# Antibody variants against a helix-turn-helix protein

The target is a helix-turn-helix domain-containing protein from Actinomycetes, and the sequence used here may be just one domain of it.

Target sequence: MKTRGAERAQERAVLKAAYESGASIRALAAAHGHSYGYVHDALTETGTQLRGRGGPNNRNPVPPSQG

The binder is an antibody Fv, numbered sequentially along each of its chains, VH and VL.

Starting sequences: VH: EVQLVQSGAEVKKPGSSVKVSCKASGGTFRNYDISWVRQAPGQGLEWMGVIFVVFGVTNYAQKFQGRVTITADESTSTAYMELSSLRSEDTAVYYCAREKPQSDEGGALLYWGQGTLVTVSS VL: NFMLTQPHSVSESPGKTVTISCTRSSGSIIKSDVQWYQQRPGSAPTTVIYDNNKRPSGVPDRFSGSIDSSSNSASLTISGLKTEDEADYYCQSTDGDTVNDVFGGGTKLTVL

Predicted structure:
Amino acid sequence: MKTRGAERAQERAVLKAAYESGASIRALAAAHGHSYGYVHDALTETGTQLRGRGGPNNRNPVPPSQG
Amino acid sequence: EVQLVQSGAEVKKPGSSVKVSCKASGGTFRNYDISWVRQAPGQGLEWMGVIFVVFGVTNYAQKFQGRVTITADESTSTAYMELSSLRSEDTAVYYCAREKPQSDEGGALLYWGQGTLVTVSS
Amino acid sequence: NFMLTQPHSVSESPGKTVTISCTRSSGSIIKSDVQWYQQRPGSAPTTVIYDNNKRPSGVPDRFSGSIDSSSNSASLTISGLKTEDEADYYCQSTDGDTVNDVFGGGTKLTVL
Repeated sequence: MKTRGAERAQERAVLKAAYESGASIRALAAAHGHSYGYVHDALTETGTQLRGRGGPNNRNPVPPSQG
Repeated sequence: EVQLVQSGAEVKKPGSSVKVSCKASGGTFRNYDISWVRQAPGQGLEWMGVIFVVFGVTNYAQKFQGRVTITADESTSTAYMELSSLRSEDTAVYYCAREKPQSDEGGALLYWGQGTLVTVSS
Repeated sequence: NFMLTQPHSVSESPGKTVTISCTRSSGSIIKSDVQWYQQRPGSAPTTVIYDNNKRPSGVPDRFSGSIDSSSNSASLTISGLKTEDEADYYCQSTDGDTVNDVFGGGTKLTVL
């Protein structure tokens, strides 16, 4: 059985890869049984560039009319 | 660009079920999070649930838990909402709406279907 | 889940400015982005504001959204009111714990 640290690191890698492939944080939270905040923190703590979250830190937001 | 086209109006008897379809075009369907929202006559918008198509995972509002089933068929780019044990108070317009993946929260319902009127009467 | 509370109705004259509030009952308003939808009678809703303050393509810049953490609320502001703005307006956010959506009760805007 994997240690808790190894299991957490492996899950965070899966979350990062899925997010970078287009999954929403909300979808990842639902699929993995976590809160939005947990997934958000996991992505930021692994250096993942987040796509968009309203407000001043949102870099190059994409309007809804783009597919 | 993204379009959601829903199935036509239905008249149902109490105790029966209804299954409304929502065909998506103009994007990569498997990346869609699709919510279902209903509106009874003269009432506000009521969220029923969501499917995260990429994972096939659903969340339902507590009010509908046990009566609603949301599914998706990637081969036809179509989501479905089935509501069972219909009552007269289930008379409403049912909308599908697509969440844009550009929002990290996935909650922005940016594209709406035209709505499907379901009338439940004896 | 939390609740989002909107005034039941608001009214104002053409050319004026109106603000519709959306107050979150528990947890901080800043924890989730807020969306605003316009619904004219007999029509599906359309999005006028997403991610707190962004407008979809085609929505006039007289529509704006804002967040006030001190009152734990979001606001939709419509300046230069036109008669075609007469509609129902809904705010919506997502519960970060359940990841379920929450809609406000809606506000009927009358342009007199």

The site centres on an alanine-rich helical stretch of the target, I25 to A31, together with Y19, Y36 and neighbouring loops. At the start, CDR-H2 lies against the alanines, while VH E99 and VL D101 form salt bridges with target R26. Below, binder residues carry a VH or VL label, and unlabelled residues belong to the target.

Every structure and binding outcome here is a prediction, with no measurement behind it. Each trial is compared with the parent sequence, the best design up to that point.

## Trial 1: VH K100H and VL I30G

Neither VH K100 in CDR-H3 nor VL I30 in CDR-L1 has a steady contact with the target. Mutated to histidine and glycine, they give a design that is superior by the score and becomes the parent sequence.

The new residues make no lasting contacts either, but the pose shifts: VH N31 meets target G22, and the VH E105 backbone hydrogen-bonds to Y36. The benefit may be indirect, through loop shape, and cannot be assigned to either mutation.

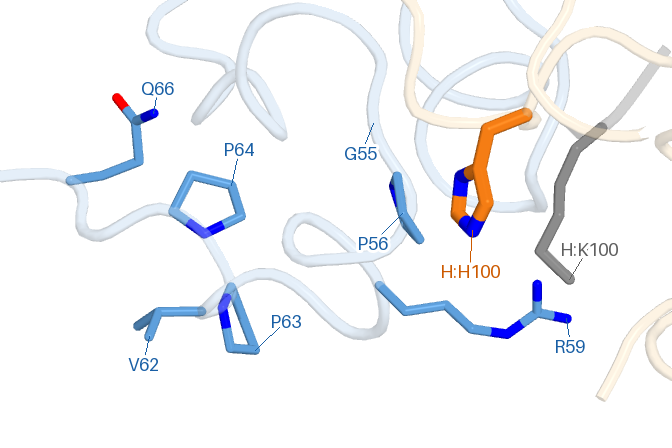
VH K100H near target G55, R59 and P64, with the old side chain gray, the new one orange and target residues blue. These views use one predicted model apiece and draw its polar contacts as dashes; some don't hold up in repeat predictions, and the text doesn't count them.

## Trial 2: VH Q102Y and VH Y111V

Both mutations are in CDR-H3, where VH Q102 rests on target P61 and VH Y111 now has no regular partner. The variant is about level by the score, so the parent sequence stays.

The new tyrosine grazes R51 and G52, and the valine lies against G67. Exchanging contacts at this edge of the site seems to matter little.

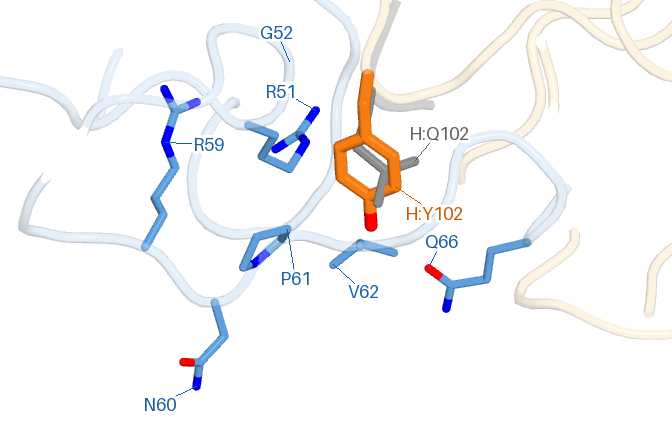
VH Q102Y with target R51, G52 and P61.

## Trial 3: VH Q102N and VL D33Y

VH Q102, against target P61, shortens to asparagine, while VL D33 in CDR-L1, with no steady contact, becomes tyrosine. Predicted binding is essentially unchanged, and neither is kept.

The asparagine lies against R51 and the tyrosine brushes R53. VL D51 gains a salt bridge to R53, while VL V99 loses A30. New contacts need not add up to a better design.

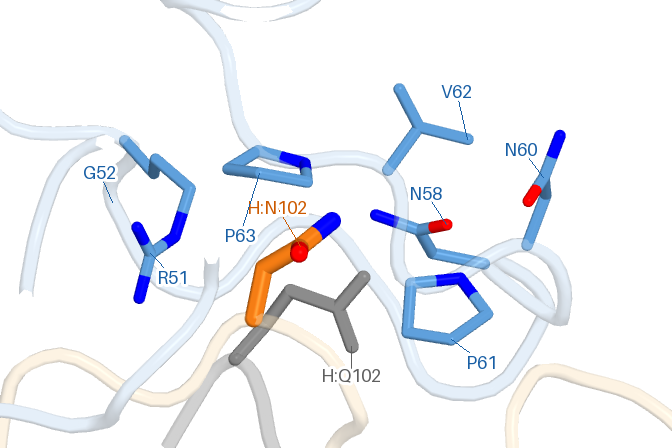
VH Q102N with target R51, G52 and P61.

## Trial 4: VH F52Q and VH D104P

VH F52 in CDR-H2 covers target R26, A27 and A30. VH D104 in CDR-H3 touches I25 and hydrogen-bonds with Y19, Y36 and G52. With glutamine and proline in their places, the design is far inferior by the score and is dropped.

The complex can no longer be modelled reliably. Losing the aromatic ring could be responsible, as could proline, which restricts the backbone and lacks aspartate's polar side chain.

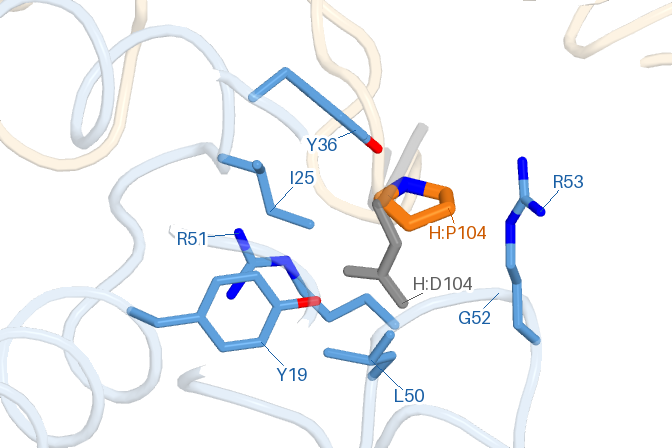
VH D104P with target Y19, I25, Y36 and G52.

## Trial 5: VH G27F

VH G27 in CDR-H1, which has no steady target contact, becomes phenylalanine. This variant is expected to be a weaker binder and is set aside.

The ring finds no partner, and in the shifted pose VH N31 leaves G22 while VH D104 and VH E105 lose backbone hydrogen bonds to Y36. Glycine may permit a loop shape that a bulky residue disturbs.

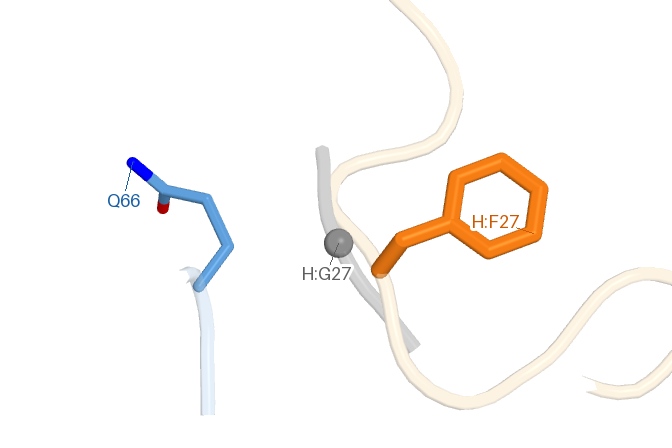
VH G27F and target Q66, with the old binder laid onto the new pose.

## Trial 6: VL V99L

VL V99 in CDR-L3 sits against target R26 and A30, with a backbone hydrogen bond to R26. Leucine here is superior by the score and enters the parent sequence.

It keeps those contacts and also reaches A29 and Y36. The slightly longer aliphatic side chain probably fills the space between helix and tyrosine more fully.

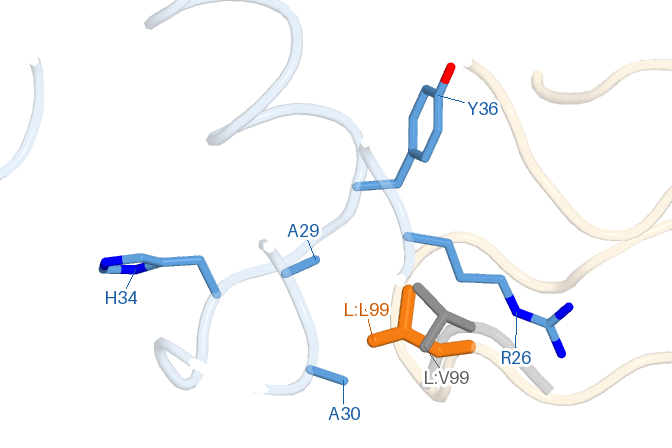
VL V99L with target R26, A29, A30 and Y36.

## Trial 7: VH F55E and VL T94D

VH F55 in CDR-H2 spreads over target A23, A27, L28 and A31, and VL T94 in CDR-L3 touches R26. Making both acidic is expected to give a far weaker binder, so the parent sequence stands.

No dependable pose emerges. Placing a carboxylate on a nonpolar patch is probably costly, and the aspartate may crowd the acids already around R26.

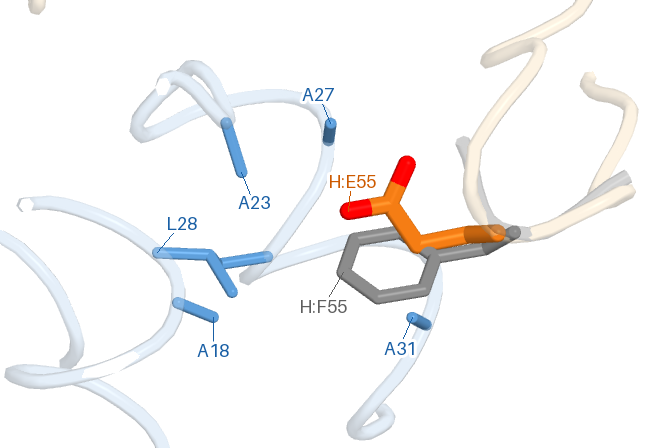
VH F55E with target A23, A27, L28 and A31, the variant laid onto the earlier pose.

## Trial 8: VH F52Q

Glutamine again replaces the VH F52 ring over target R26, A27 and A30, now as the only mutation. By the score the result is far inferior, and it is discarded.

Glutamine retains only A27. The binder moves, gaining hydrogen bonds through CDR-H3 but separating VL L99 from Y36. This mutation alone suffices for a large loss, likely because a flexible amide cannot replace a broad nonpolar face.

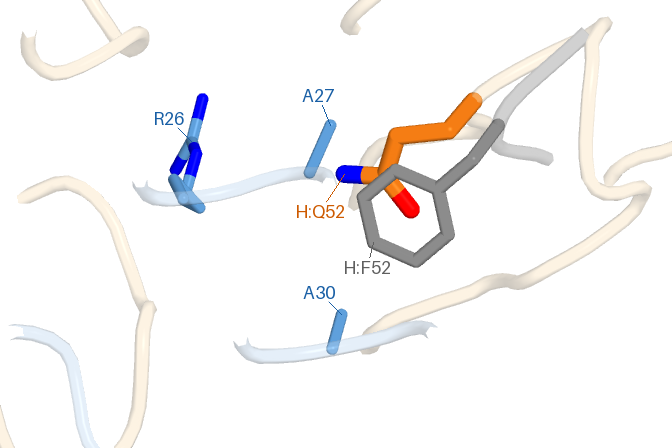
VH F52Q with target R26, A27 and A30.

## Trial 9: VH F55E

VH F55, on the patch formed by target A23, A27, L28 and A31, becomes glutamate by itself. The design is inferior by the score and is not kept.

Glutamate holds on to A27 and A31 only, and as the pose shifts VH D33 loses its hydrogen bond to S24. The patch appears to prefer a hydrophobic partner. The larger loss in trial 7 suggests that VL T94D adds harm in that pairing.

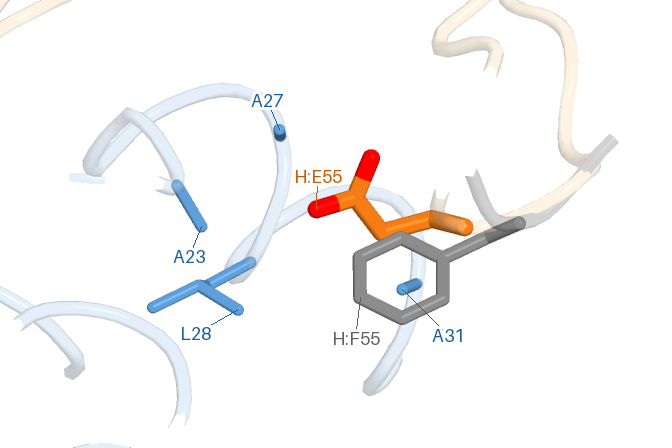
VH F55E with target A23, A27, L28 and A31, the old binder laid onto the new pose.

## Trial 10: VH E105Y

VH E105 in CDR-H3 leans on target Y36. Tyrosine in its place is expected to bind about equally well, leaving the parent sequence unchanged.

Although the pose moves, the tyrosine also lies against Y36 and adds a backbone hydrogen bond to it. Negative charge seems dispensable here.

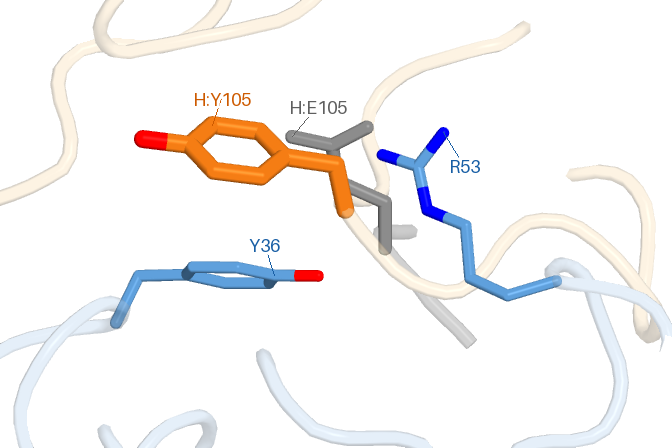
VH E105Y with target Y36 and R53.

## Trial 11: VH N31S and VH D104Y

In the current parent sequence, VH N31 in CDR-H1 touches target G22, and VH D104 touches I25. Serine and tyrosine together are inferior by the score, and neither carries forward.

The serine only skims G22, while the tyrosine, in an altered pose, reaches L50 and hydrogen-bonds to H40. The ring may be too large for the aspartate's niche, though the two mutations are not separated.

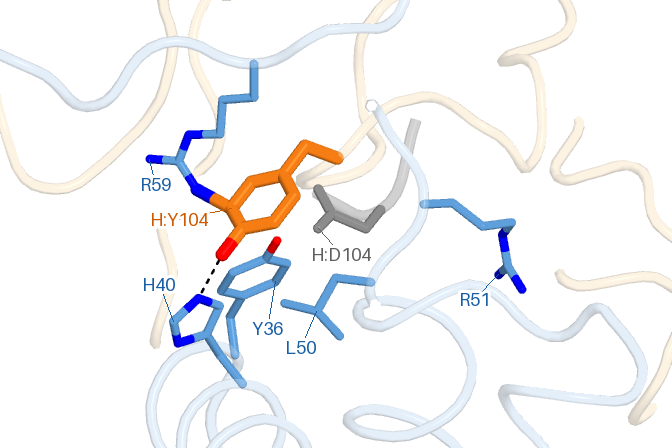
VH D104Y with target H40 and L50, the old binder laid onto the new pose.

## Trial 12: VH E99K and VL L99G

VH E99 in CDR-H3 forms a salt bridge with target R26, and VL L99 contacts R26, A29, A30 and Y36. The mutations reverse the first residue's charge and remove the second's side chain. A much weaker binder is expected, and the parent sequence is retained.

The lysine has no stable contact, the glycine scarcely reaches R26, and the shifted pose also breaks the VL D101 salt bridge. Charge repulsion and lost packing could both contribute.

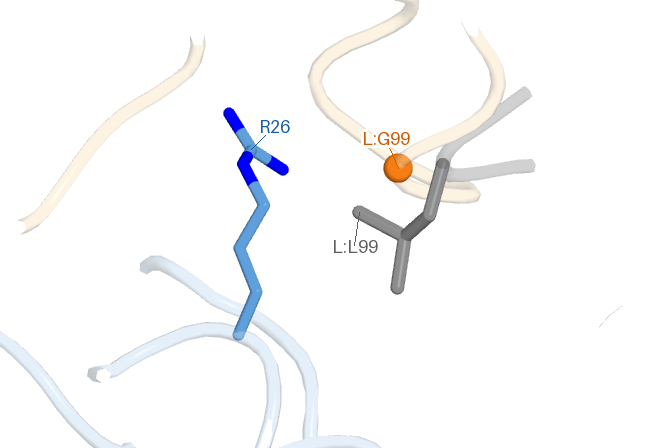
VL L99G and target R26, with the old binder laid onto the new pose.

## Trial 13: VH V54R and VL G96L

VH V54 in CDR-H2 brushes target A23 and A27, while VL G96 in CDR-L3 shares a backbone hydrogen bond with Y36. Arginine and leucine make the design superior by the score, and both join the parent sequence.

The arginine lightly touches A18, S21, G22 and A23, and the leucine trades the hydrogen bond for packing against Y36. In the new pose, the VH Q102 and VH S103 backbones bond to R51 and VH D104 bonds to Y19, while VH N31 and VH D33 lose their contacts. Either mutation, or the repositioning they cause together, could explain the gain.

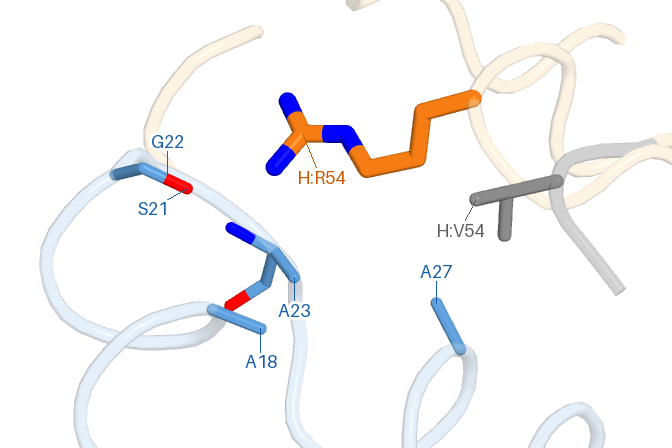
VH V54R with target A18, S21, G22 and A23.

## Trial 14: VH Q102E

VH Q102 now lies against target R51 and hydrogen-bonds to it through the backbone. Glutamate is comparable by the score and is not adopted.

The backbone bond survives, the packing goes, and no salt bridge appears. Together with trials 2 and 3, this suggests that the side chain here matters little.

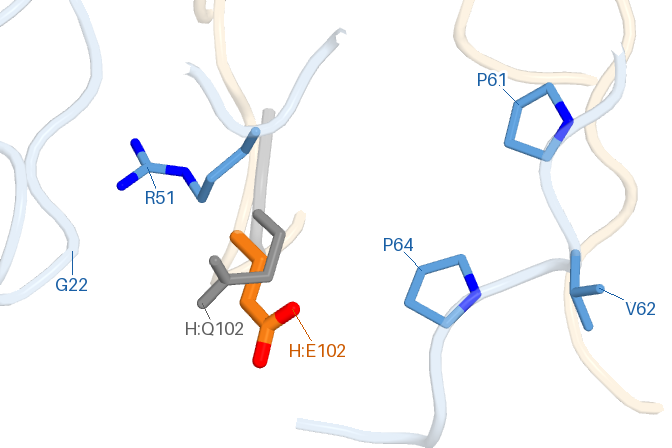
VH Q102E with target G22, R51 and P61.

## Trial 15: VH H100E and VL L99W

VH H100, without a steady contact, becomes glutamate, and VL L99, against target R26, A29 and A30, becomes tryptophan. The pair is far inferior by the score and is rejected.

The glutamate finds no partner. Tryptophan keeps R26 and A29 but exchanges A30 for Y36, and the binder shifts, drawing VH F55 off A23. The indole may be too bulky, although the added charge could also matter.

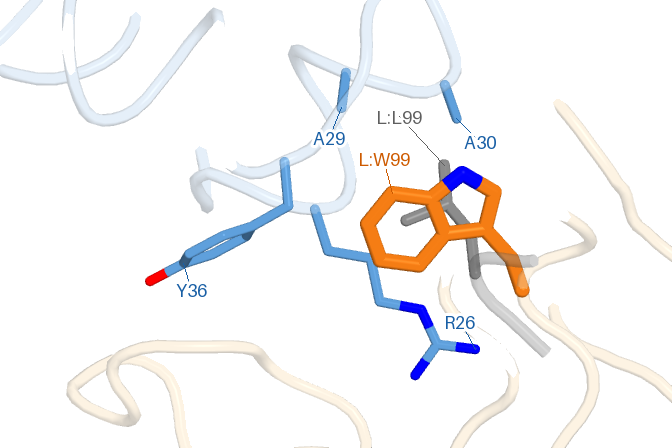
VL L99W with target R26, A29, A30 and Y36.

## Trial 16: VL L99W and VL N100R

Tryptophan again replaces VL L99 on target R26, A29 and A30, while VL N100, which just reaches R26, becomes arginine. This design is expected to be a far weaker binder, and the parent sequence holds.

Tryptophan makes the same exchange of contacts, the arginine has no steady partner, and the pose shifts, costing VH S103 its bond to R51. The shared tryptophan is the likeliest cause of both losses, but neither trial isolates it.

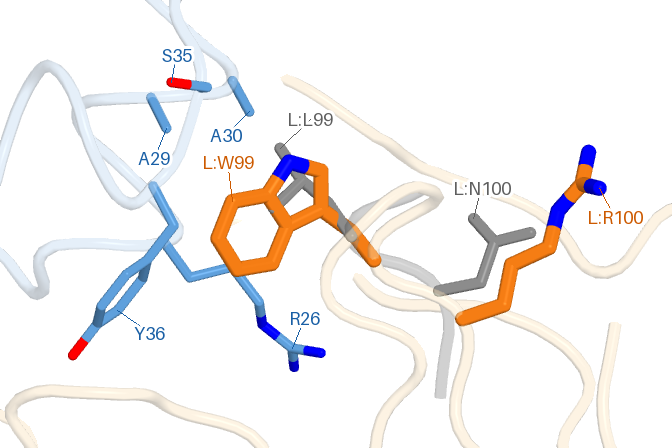
VL L99W and VL N100R with target R26, A29, A30 and Y36.

## Trial 17: VH P101Y

VH P101 in CDR-H3 makes only glancing contact with target G22. Its mutation to tyrosine is inferior by the score and is left behind.

The new residue's backbone bonds to R51, while VH Q102 loses its own bond there and VH D33 regains S24. Proline may help by holding the loop in shape.

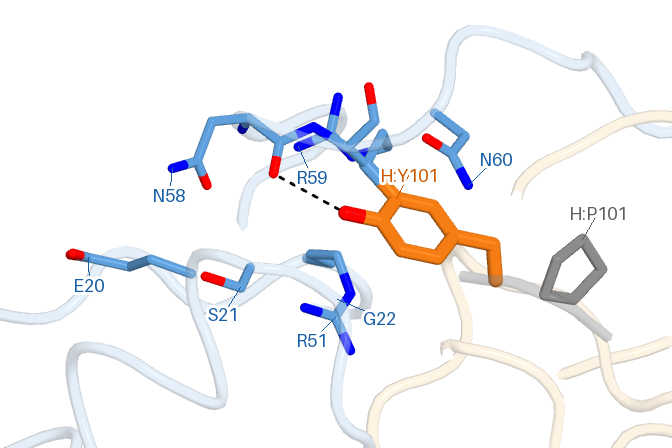
VH P101Y with target S21, G22 and R51.

## Trial 18: VH R54Y

VH R54, lightly touching target A18, S21, G22 and A23, becomes tyrosine. The expectation is a weaker binder, so arginine stays.

Tyrosine makes no consistent contact. A long, flexible side chain may suit this rim better, but such faint contacts do not fully explain the result.

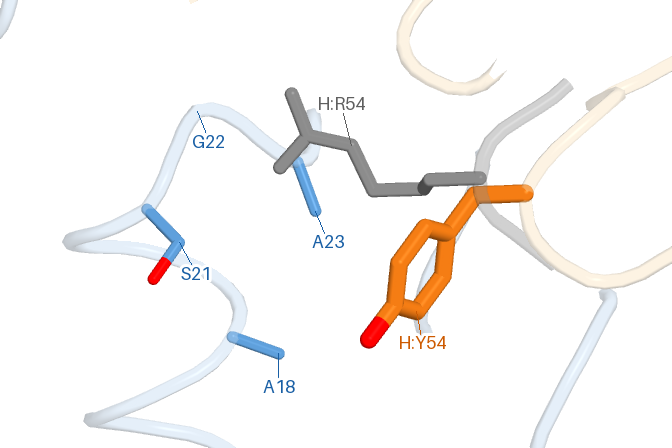
VH R54Y with target A18, S21, G22 and A23.

## The resulting design and what the target wants

The best design is that of trial 13, carrying VH V54R, VH K100H, VL I30G, VL G96L and VL V99L. It is far superior to the start by the score, and its interface is predicted with confidence.

Final sequences: VH: EVQLVQSGAEVKKPGSSVKVSCKASGGTFRNYDISWVRQAPGQGLEWMGVIFVRFGVTNYAQKFQGRVTITADESTSTAYMELSSLRSEDTAVYYCAREHPQSDEGGALLYWGQGTLVTVSS VL: NFMLTQPHSVSESPGKTVTISCTRSSGSIGKSDVQWYQQRPGSAPTTVIYDNNKRPSGVPDRFSGSIDSSSNSASLTISGLKTEDEADYYCQSTDLDTLNDVFGGGTKLTVL

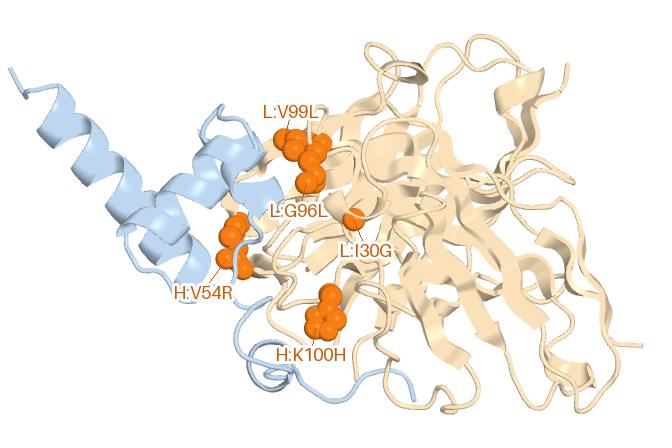
The whole final complex, with the target pale blue, the binder pale orange and side chains that differ from the start as orange spheres.

The predictions favor hydrophobic cover for the target's alanine-rich helix, supplied by aromatic VH F52 and VH F55 alongside VH V57. They favor keeping acidic VH E99 and VL D101 around target R26, with a medium-sized aliphatic residue, leucine, at VL 99. VL L96 against Y36 and VH R54 at the rim are favored as a pair. In CDR-H3, small, polar VH D104 engages Y19, and backbone hydrogen bonds reach I25, R26 and R51, while the side chains at VH 102 and VH 105 tolerate the changes tried.

The predictions argue against polar or charged replacements for the two phenylalanines, and against aromatic rings at VH G27, VH R54 and VH P101. Less certainly, because the evidence comes from paired mutations, they also disfavor a positive charge at VH 99, aspartate at VL 94, glycine or tryptophan at VL 99, and proline or tyrosine at VH 104.